# Designing a minibinder against an ancillary SecYEG translocon subunit

The target comes from unclassified Paracoccaceae and is annotated as an ancillary SecYEG translocon subunit/cell division coordinator CpoB TPR domain-containing protein. Its binding site is mostly helical.

Target sequence, possibly a single domain: MSNTDSFIDEVSEEIRREKLFKTFRKYGWIGVALVVIVVGGTGYREYSRAAEKTASETFGSSVLEALQENDPSARVAQLDTISAPNASAGAMIAMLQAAELASDKDGAGAAAKLEAAAVSGNLDQMYRDILNFKRLTVAESGIDAGARRMGFEQLATPGNPLRLLAEEQLALLDLASGDSATAVNRLSMILEDAELTQGLRQRAGQLMIALGQDPNGQ

Starting binder, 69 residues: MDFLEALKIIFAGNPALKKVFEKLMKTYGRTYPFGDEGEKPILKILEETKDVSETEKEQVKRIFKVFFF

Co-folded model of the target and the binder:
């Protein structure tokens, strides 16, 4: 056994140990800083999560409590007292209030609630389209057939998730105006559409039968 | 985002309804059907979810009717 081999191994190990120690001392504060950043970031995220959860639970409880009121006007009034945490939650309150107003024979009030919500602040376009769709369907709203047709035509555009539902409404407007030939053509195009859903297939098919047509094209 | 995120907010305050929402999201996620196709799935989920009172079932049906039907 050569002492030279032992000496070389011993020196090599000492040099490795010294480099590691210098690295820890030089960069150790970076490790501490990273721990502080992770702990601080986790703490901030957890605080933000708790605040959002509390606001959401308060809003949700308030909505559910309001819906337990005995009559439509009380439900509308109680819903009016709720502060929505964001525009989407505000749109949901407006839709709930509009349904109560419509059931209480106030179609004009229902449509006004939906319109006011649809033009509000930072509302996603999908929510605006749903609010406008519902506004245009409100019975006894005072919205005339021409305005309804224009509104549904704007919703019946390629890429809009409400497109076929708007086409169904346009078919109903055709029937209401006495133009059953146009309505049948529109329903036929709905029934051939690649994006057709099962529910709309059933409704459009049954409407075609009521019009004396074969929904299967026979 | 769609109405499912907003429903999450409404249901957050009730443990039984939170379970209903979680089951909805597990089964459908962002593909939950709009319109009358949504009625059958929510009725089925309400029947399958334990500890949902009849009052709570009626609240869910009313909310879904307003938002999806």
């Amino acid at each position: 056994m050569s002492n030279t081999d032992s000496f070389i191994d011993e020196v090599s190990e000492e040099i490795r140990r010294e480099k590691l120690f210098k690295t820890f001392r030089k960069y150790g504060w970076i490790g501490v800083a990273l721990v502080v950043i992770v702990v601080g970031g986790t703490g901030y995220r957890e605080y933000s999560r708790a605040a959002e959860k509390t606001a959401s639970e308060t809003f949700g409880s308030s909505v559910l409590e309001a819906l337990q009121e005995n009559d439509p006007s009380a439900r509308v009034a109680q819903l009016d007292t709720i502060s929505a945490p964001n525009a989407s939650a505000g749109a949901m309150i407006a839709m709930l209030q509009a349904a109560e107003l419509a059931s209480d024979k106030d179609g004009a009030g229902a449509a006004a609630k939906l319109e006011a919500a649809a033009v509000s602040g930072n509302l996603d376009q999908m929510y605006r389209d749903i609010l406008n769709f519902k506004r245009l369907t409100v019975a006894e709203s005072g919205i005339d057939a021409g305005a309804r047709r224009m509104g549904f035509e704007q919703l019946a555009t390629p890429g809009n998730p409400l497109r076929l539902l708007a086409e169904e409404q346009l078919a109903l407007l055709d029937l209401a105006s006495g133009d059953s030939a146009t309505a049948v053509n529109r329903l036929s195009m709905i029934l051939e559409d690649a994006e057709l859903t099962q529910g709309l297939r059933q409704r459009a098919g049954q409407l075609m039968i009521a019009l004396g047509q074969d929904p299967n094209g026979q | 985002m769609d109405f499912l995120e907003a429903l999450k907010i409404i249901f957050a305050g009730n443990p039984a309804l939170k379970k209903v929402f979680e089951k909805l999201m597990k089964t459908y996620g962002r593909t939950y059907p709009f319109g009358d196709e949504g009625e059958k799935p929510i009725l089925k989920i309400l029947e399958e979810t334990k500890d949902v009172s009849e009052t709570e079932k009626e609240q869910v049906k009313r909310i879904f009717k307003v938002f999806f039907f």

The site combines hydrophobic target residues, including Leu64, Met92, Met95 and Leu96, with Tyr127 and the positively charged Arg75, Lys134 and Arg203. The starting binder meets it mainly through helices 1 and 4. All structures and binding effects here are inferred by computation, not observed.

## Asn14His and Glu37Phe

Replacing Asn14 with histidine and Glu37 with phenylalanine is predicted to be neutral. Binder position 37 loses its hydrogen bonds to the backbone of target Gln198 and Gly199, and binder Asp36 loses its salt bridge to target Arg203. Neither new side chain finds a steady partner, so those polar links appear dispensable.

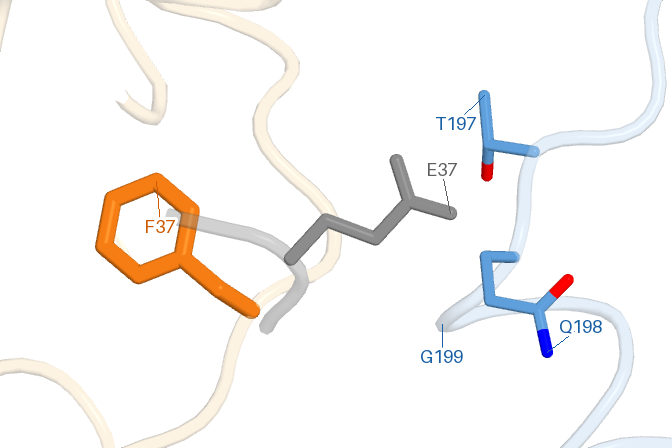
Glu37Phe beside target Thr197, Gln198 and Gly199, with the old side chain gray, the new one orange and target residues blue. Each close-up shows one of several predicted models, with close polar atoms joined by dashes; the description keeps to bonds found in a majority of the models.

## Leu17Phe and Phe34Ile

The Leu17Phe, Phe34Ile mutant matches the starting design in silico. Either side chain at binder position 17 rests against target Leu64. Binder Ile34 only grazes target Met126 and Pro161, adding little where phenylalanine had no lasting contact.

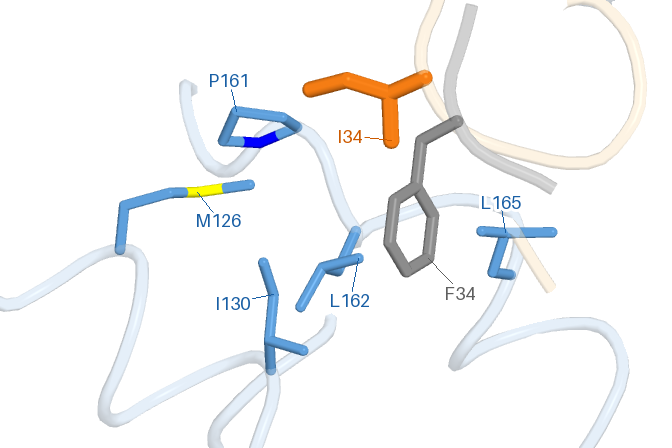
Phe34Ile with target Met126, Ile130 and Pro161.

## Arg62Asn and Phe67Arg

Together, Arg62Asn and Phe67Arg are predicted to be strongly deleterious. Originally, binder Arg62 lies near the like-charged target Arg75, and binder Phe67 contacts target Met92. The mutant cannot be placed reliably. Burying a charge at position 67 is a plausible cause, though neither replacement is tested alone.

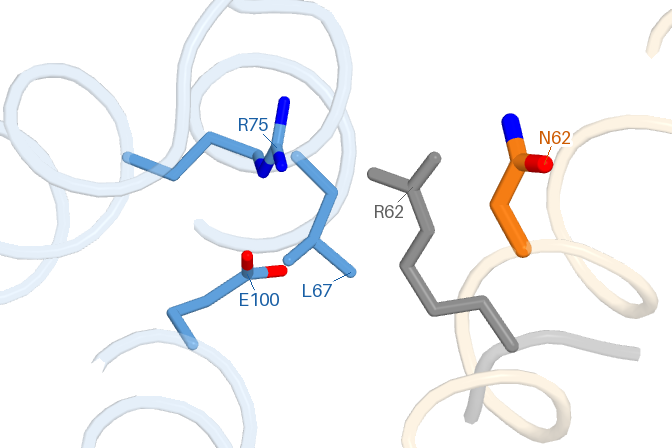
Arg62Asn with target Leu67, Arg75 and Glu100.

## Phe3Leu, Asn14His and Phe34Lys

Combining Phe3Leu, Asn14His and Phe34Lys gives a mutant that underperforms in silico. It removes the helix 1 ring that lies against target Met95, Tyr127 and Ile130, and alters two loop residues with little contact. With no dependable model of the complex, the cause remains open.

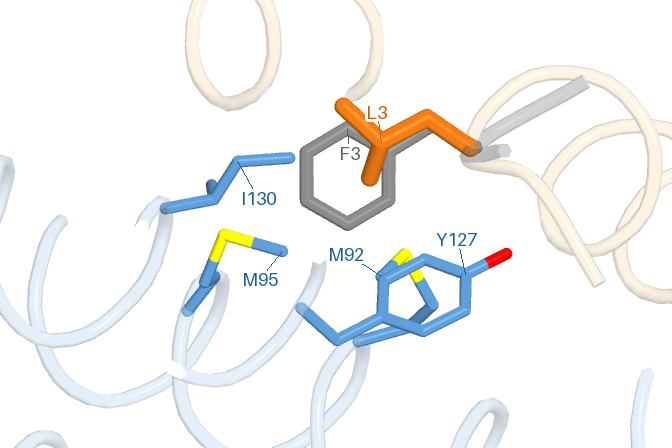
Phe3Leu with target Met92, Met95, Tyr127 and Ile130.

## Glu37Gln and Val66Met

The predicted effect of Glu37Gln with Val66Met is neutral. In helix 4, binder Met66 keeps valine's contacts with target Met95, Leu96 and Lys134 and also reaches Met92. Binder Gln37 lets go of the target, again suggesting that the glutamate contributes little.

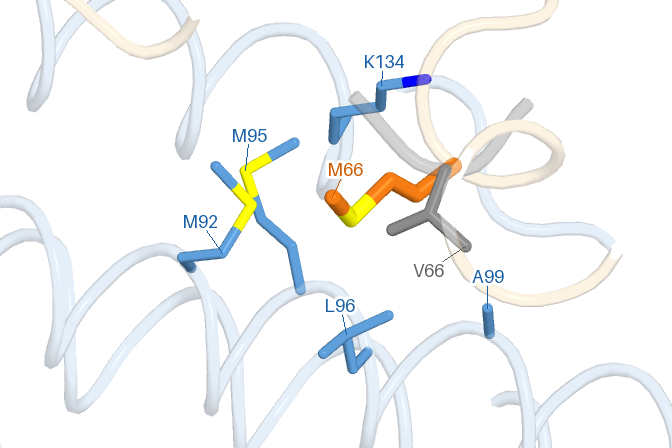
Val66Met among target Met92, Met95, Leu96 and Lys134.

## Leu17Tyr and Glu37Asp

With Leu17Tyr and Glu37Asp, the binder underperforms in silico. Its Tyr17 still meets target Leu64, but the shorter Asp37 scarcely reaches target Gly199. The binder shifts, and its Ile9 leaves target Ser56. Since losing the position 37 contacts was tolerated earlier, the shift may matter more.

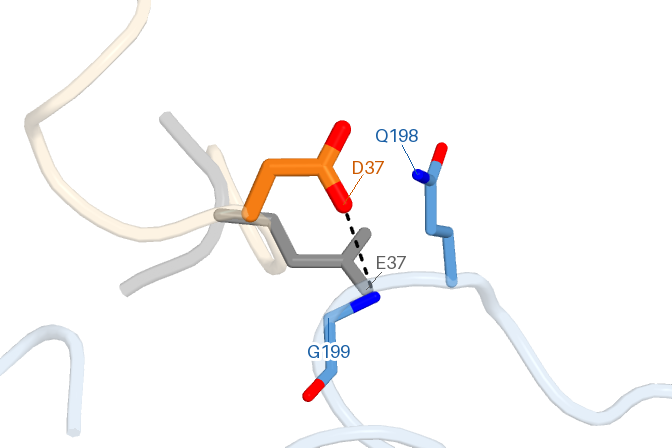
Glu37Asp near target Gln198 and Gly199, with the old binder superimposed on the new pose.

## Arg62His and Val66Tyr

Arg62His paired with Val66Tyr is predicted to be deleterious. No trustworthy arrangement emerges for this helix 4 mutant. Tyrosine may be too bulky and rigid where valine, or flexible methionine, fits against target Met95 and Leu96, although losing binder Arg62 could also contribute.

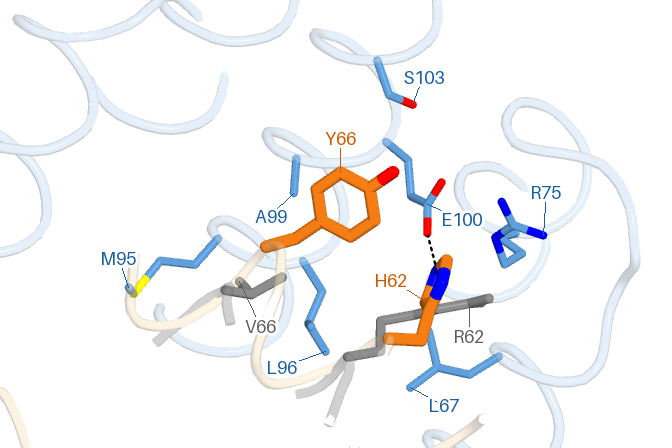
Val66Tyr and Arg62His with target Arg75, Met95, Leu96 and Glu100.

## Ile9Val, Leu17Arg and Val66Tyr

The mutant carrying Ile9Val, Leu17Arg and Val66Tyr underperforms by a wide margin in silico. Its placement is uncertain. Besides repeating the tyrosine, it shortens a side chain that touched target Ser56 and Phe59 and puts a charge where leucine met target Leu64. Each could disturb hydrophobic packing.

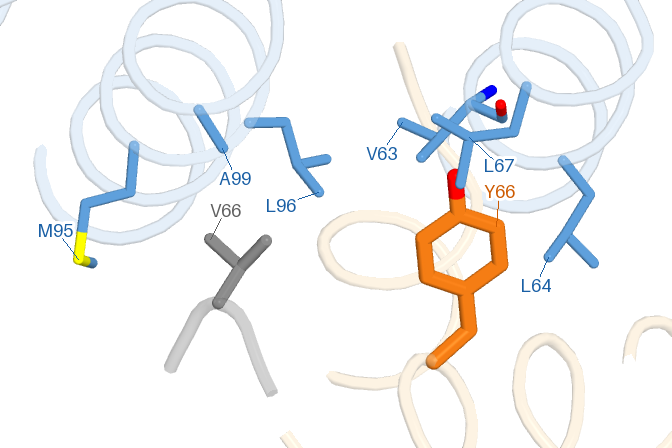
Val66Tyr near target Met95, Leu96 and Ala99, with the mutant superimposed on the earlier design's pose.

## Phe3Leu and Asp36Leu

Phe3Leu with Asp36Leu is predicted to be neutral. Binder Leu3 trades target Met95 and Ile130 for Met92, stays against Tyr127 and adds a backbone hydrogen bond to it. Binder Leu36 exchanges the salt bridge to target Arg203 for hydrophobic contact with Leu165. Gains and losses may cancel.

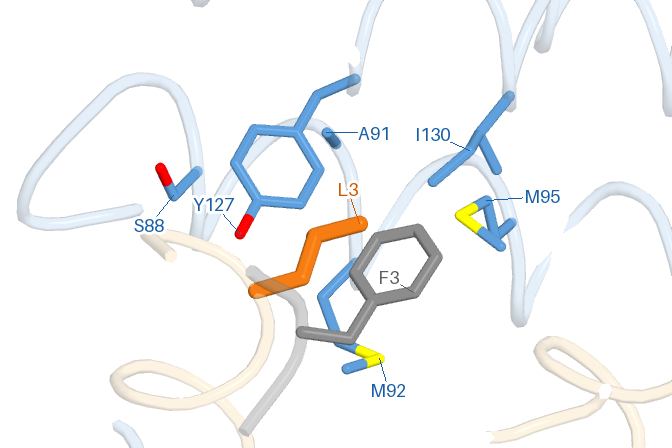
Phe3Leu amid target Met92, Met95, Tyr127 and Ile130.

## Ile9Val, Gly13Asp and Phe34Met

In silico, the Ile9Val, Gly13Asp, Phe34Met mutant underperforms. The binder's loop residue Gly13 lies by target Glu57, so aspartate could bring repulsion as well as reduced backbone freedom. Trimming binder Ile9 might also loosen packing, but the modelled complex is too uncertain to tell.

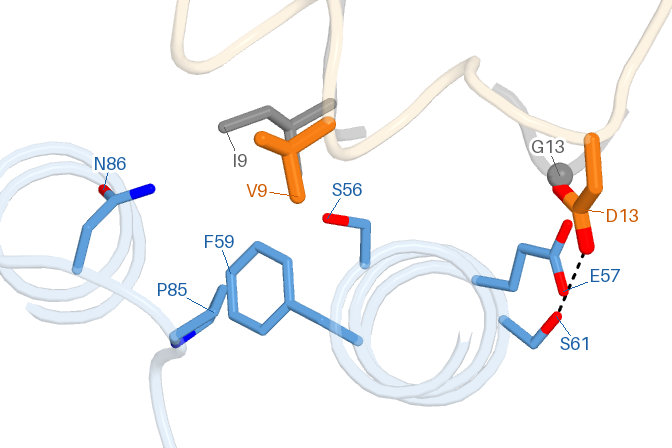
Ile9Val and Gly13Asp with target Ser56, Glu57, Phe59 and Ser61.

## Ala6Asp and Phe69Leu

Ala6Asp and Phe69Leu together are predicted to be strongly beneficial. In helix 1, alanine touched target Met92, whereas aspartate hydrogen-bonds to target Tyr127, whose hydroxyl suits a carboxylate. At the binder's C-terminus, phenylalanine only brushed target Lys134, whereas leucine settles against the hydrophobic Phe133 and Leu165. Either could drive the gain, and both carry forward in the best design so far.

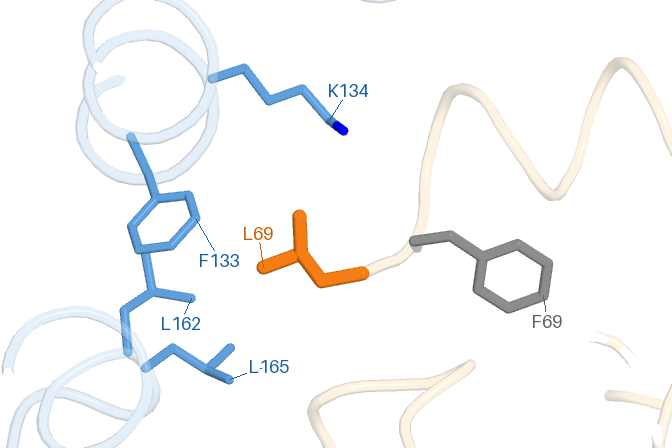
Phe69Leu with target Phe133, Lys134, Leu162 and Leu165.

## Met1Phe, Leu17Asn and Phe67Leu

Adding Met1Phe, Leu17Asn and Phe67Leu to that design is predicted to be deleterious. Binder Phe1 extends from target Met126 to Tyr127 and Ile130, but binder Phe3 loses target Met95 and Ile130. The polar Asn17 nearly leaves target Leu64, and binder Leu67 misses target Leu96. The lost packing seems to outweigh the new.

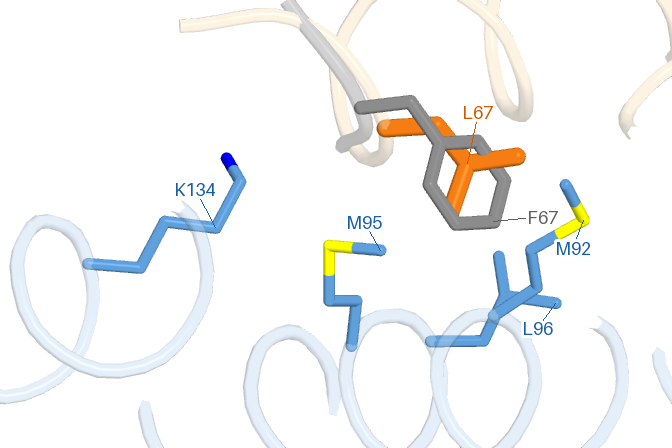
Phe67Leu facing target Met92, Met95 and Leu96.

## Asp2Lys, Val66Ala and Phe67Met

A mutant with Asp2Lys, Val66Ala and Phe67Met outperforms the best design so far in silico. Binder Ala66 gives up target Met95 and Ala99 but retains Leu96 and the backbone hydrogen bond to Lys134. Binder Met67 covers target Met92, Met95 and Leu96, as phenylalanine did. This smaller, more adaptable pair may seat helix 4 better, while binder Lys2 brings a complementary charge loosely toward target Asp124. All three replacements are kept.

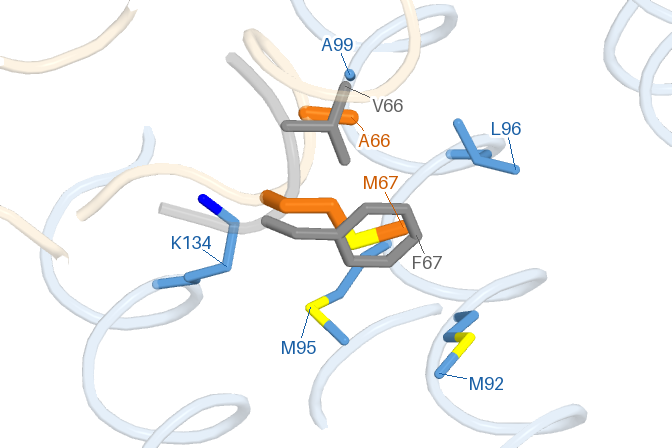
Val66Ala and Phe67Met with target Met92, Met95, Leu96 and Lys134.

## Thr55His and Phe68Glu

Thr55His and Phe68Glu make no appreciable difference in silico. Binder position 55 still touches target Gln68. Position 68 bonds to target Lys134 through the backbone, which may explain why such a different side chain is tolerated.

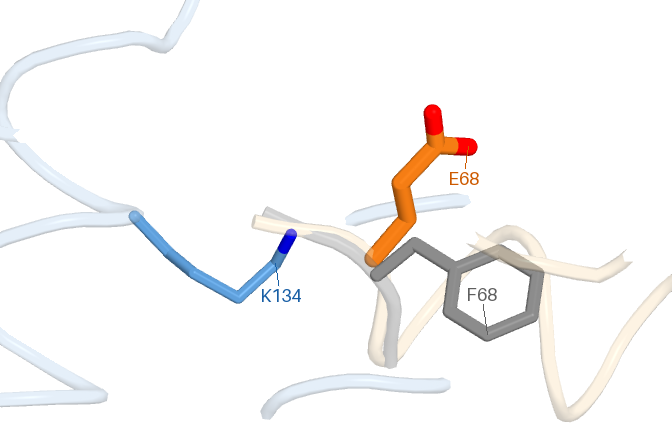
Phe68Glu beside target Lys134.

## Asp6Tyr, Asn14Met and Thr55Leu

The combination of Asp6Tyr, Asn14Met and Thr55Leu is predicted to be severely deleterious. Binder Tyr6 touches target Tyr127 without the hydrogen bond, and helix 1 loses contacts with target Met92 and Met95. Binder Met14 stays on target Leu64, while Leu55 disengages from target Gln68. This supports a role for binder Asp6 without isolating it.

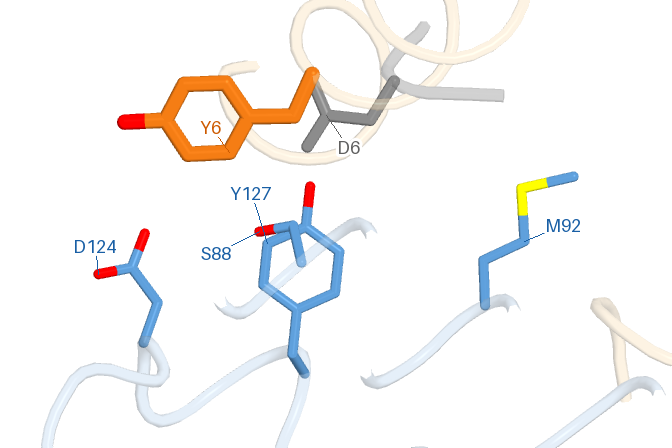
Asp6Tyr with target Met92, Asp124 and Tyr127.

## Gly35Gln, Phe68Ala and Leu69Glu

With Gly35Gln, Phe68Ala and Leu69Glu, the design underperforms in silico. Binder Gln35 gains target Leu165, but Ala68 loses the backbone bond to target Lys134. Binder Glu69 abandons target Phe133, Leu162 and Leu165, probably because a carboxylate is poorly suited to that hydrophobic patch.

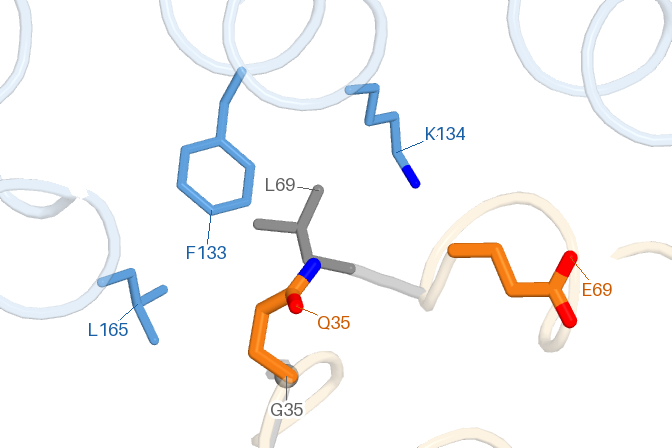
Leu69Glu and Gly35Gln near target Phe133, Lys134 and Leu165, with the old binder superimposed on the new pose.

## Leu7Gln and Gln59Arg

Leu7Gln plus Gln59Arg is predicted to be deleterious. Binder Gln7 still meets target Met92, now with a polar side chain. Binder Arg59 spreads across target Leu64, Leu67 and Gln68 but lacks glutamine's hydrogen bond to the Leu64 backbone. Broader contact may not make up for poorer chemical matching.

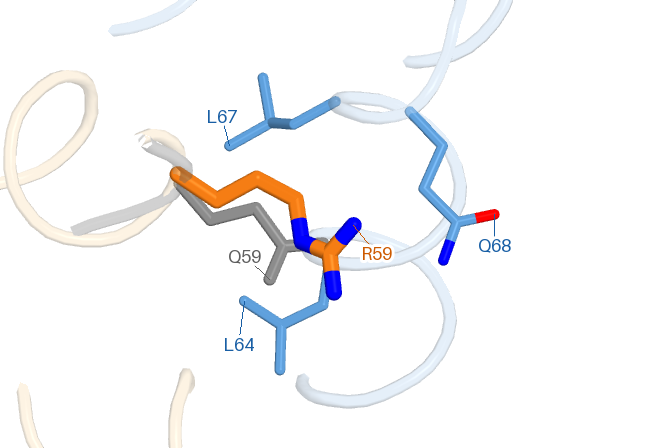
Gln59Arg alongside target Leu64, Leu67 and Gln68.

## Phe3Leu and Glu22Asp

The Phe3Leu, Glu22Asp mutant outperforms the best design so far in silico, and both replacements are kept. Binder Leu3 stays on target Tyr127 and swaps Met95 and Ile130 for Met126, which binder Lys2 now also contacts. Position 22, in helix 2, has no stable target partner before or after. The contacts do not clearly explain the gain, and earlier Phe3Leu mutants were neutral or worse, so context probably matters.

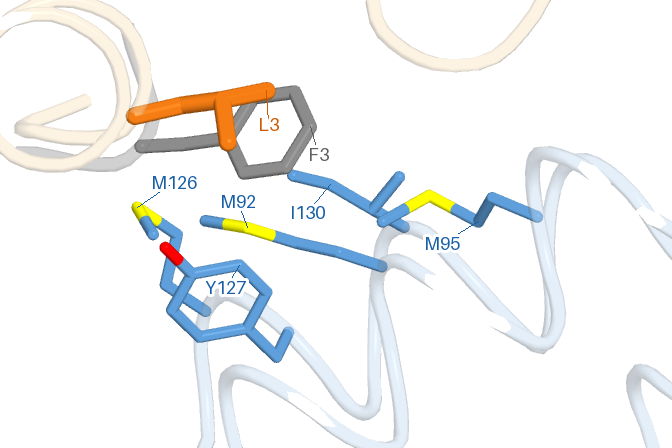
Phe3Leu with target Met95, Met126, Tyr127 and Ile130.

## The resulting design

The best design overall carries Asp2Lys, Phe3Leu, Ala6Asp, Glu22Asp, Val66Ala, Phe67Met and Phe69Leu, and far outperforms the start in silico.

Final sequence: MKLLEDLKIIFAGNPALKKVFDKLMKTYGRTYPFGDEGEKPILKILEETKDVSETEKEQVKRIFKAMFL

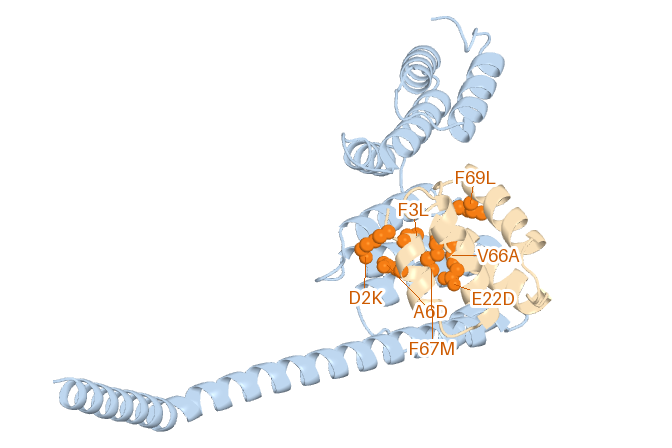
The final complex, with the target pale blue, the binder pale orange and side chains that differ from the start as orange spheres.

## What this target wants from a binder

The predictions favor hydrophobic packing supported by a few hydrogen bonds, although every replacement was assessed in combination. Binder Leu7, Ile10, Ala66 and Met67 cover the target surface around Met92, Met95 and Leu96. Binder Phe11, Leu17 and Ile63 cover the region around target Leu64 and Leu67, and binder Met1 and Leu3 meet target Met126. Leucine is favored at position 69, though its contacts near target Phe133 are not evident in the final model.

The favored polar partners are binder Asp6 for target Tyr127, binder Gln59 for the backbone of target Leu64, and the backbone at position 66 for target Lys134. Binder Arg62 forms a salt bridge with target Glu100, and both mutants lacking it underperform. The acidic side chains at binder positions 36 and 37 appear optional.

The predictions argue against tyrosine at positions 6 and 66, and against charged or polar side chains at positions 7, 17, 67 and 69, which face hydrophobic parts of the target.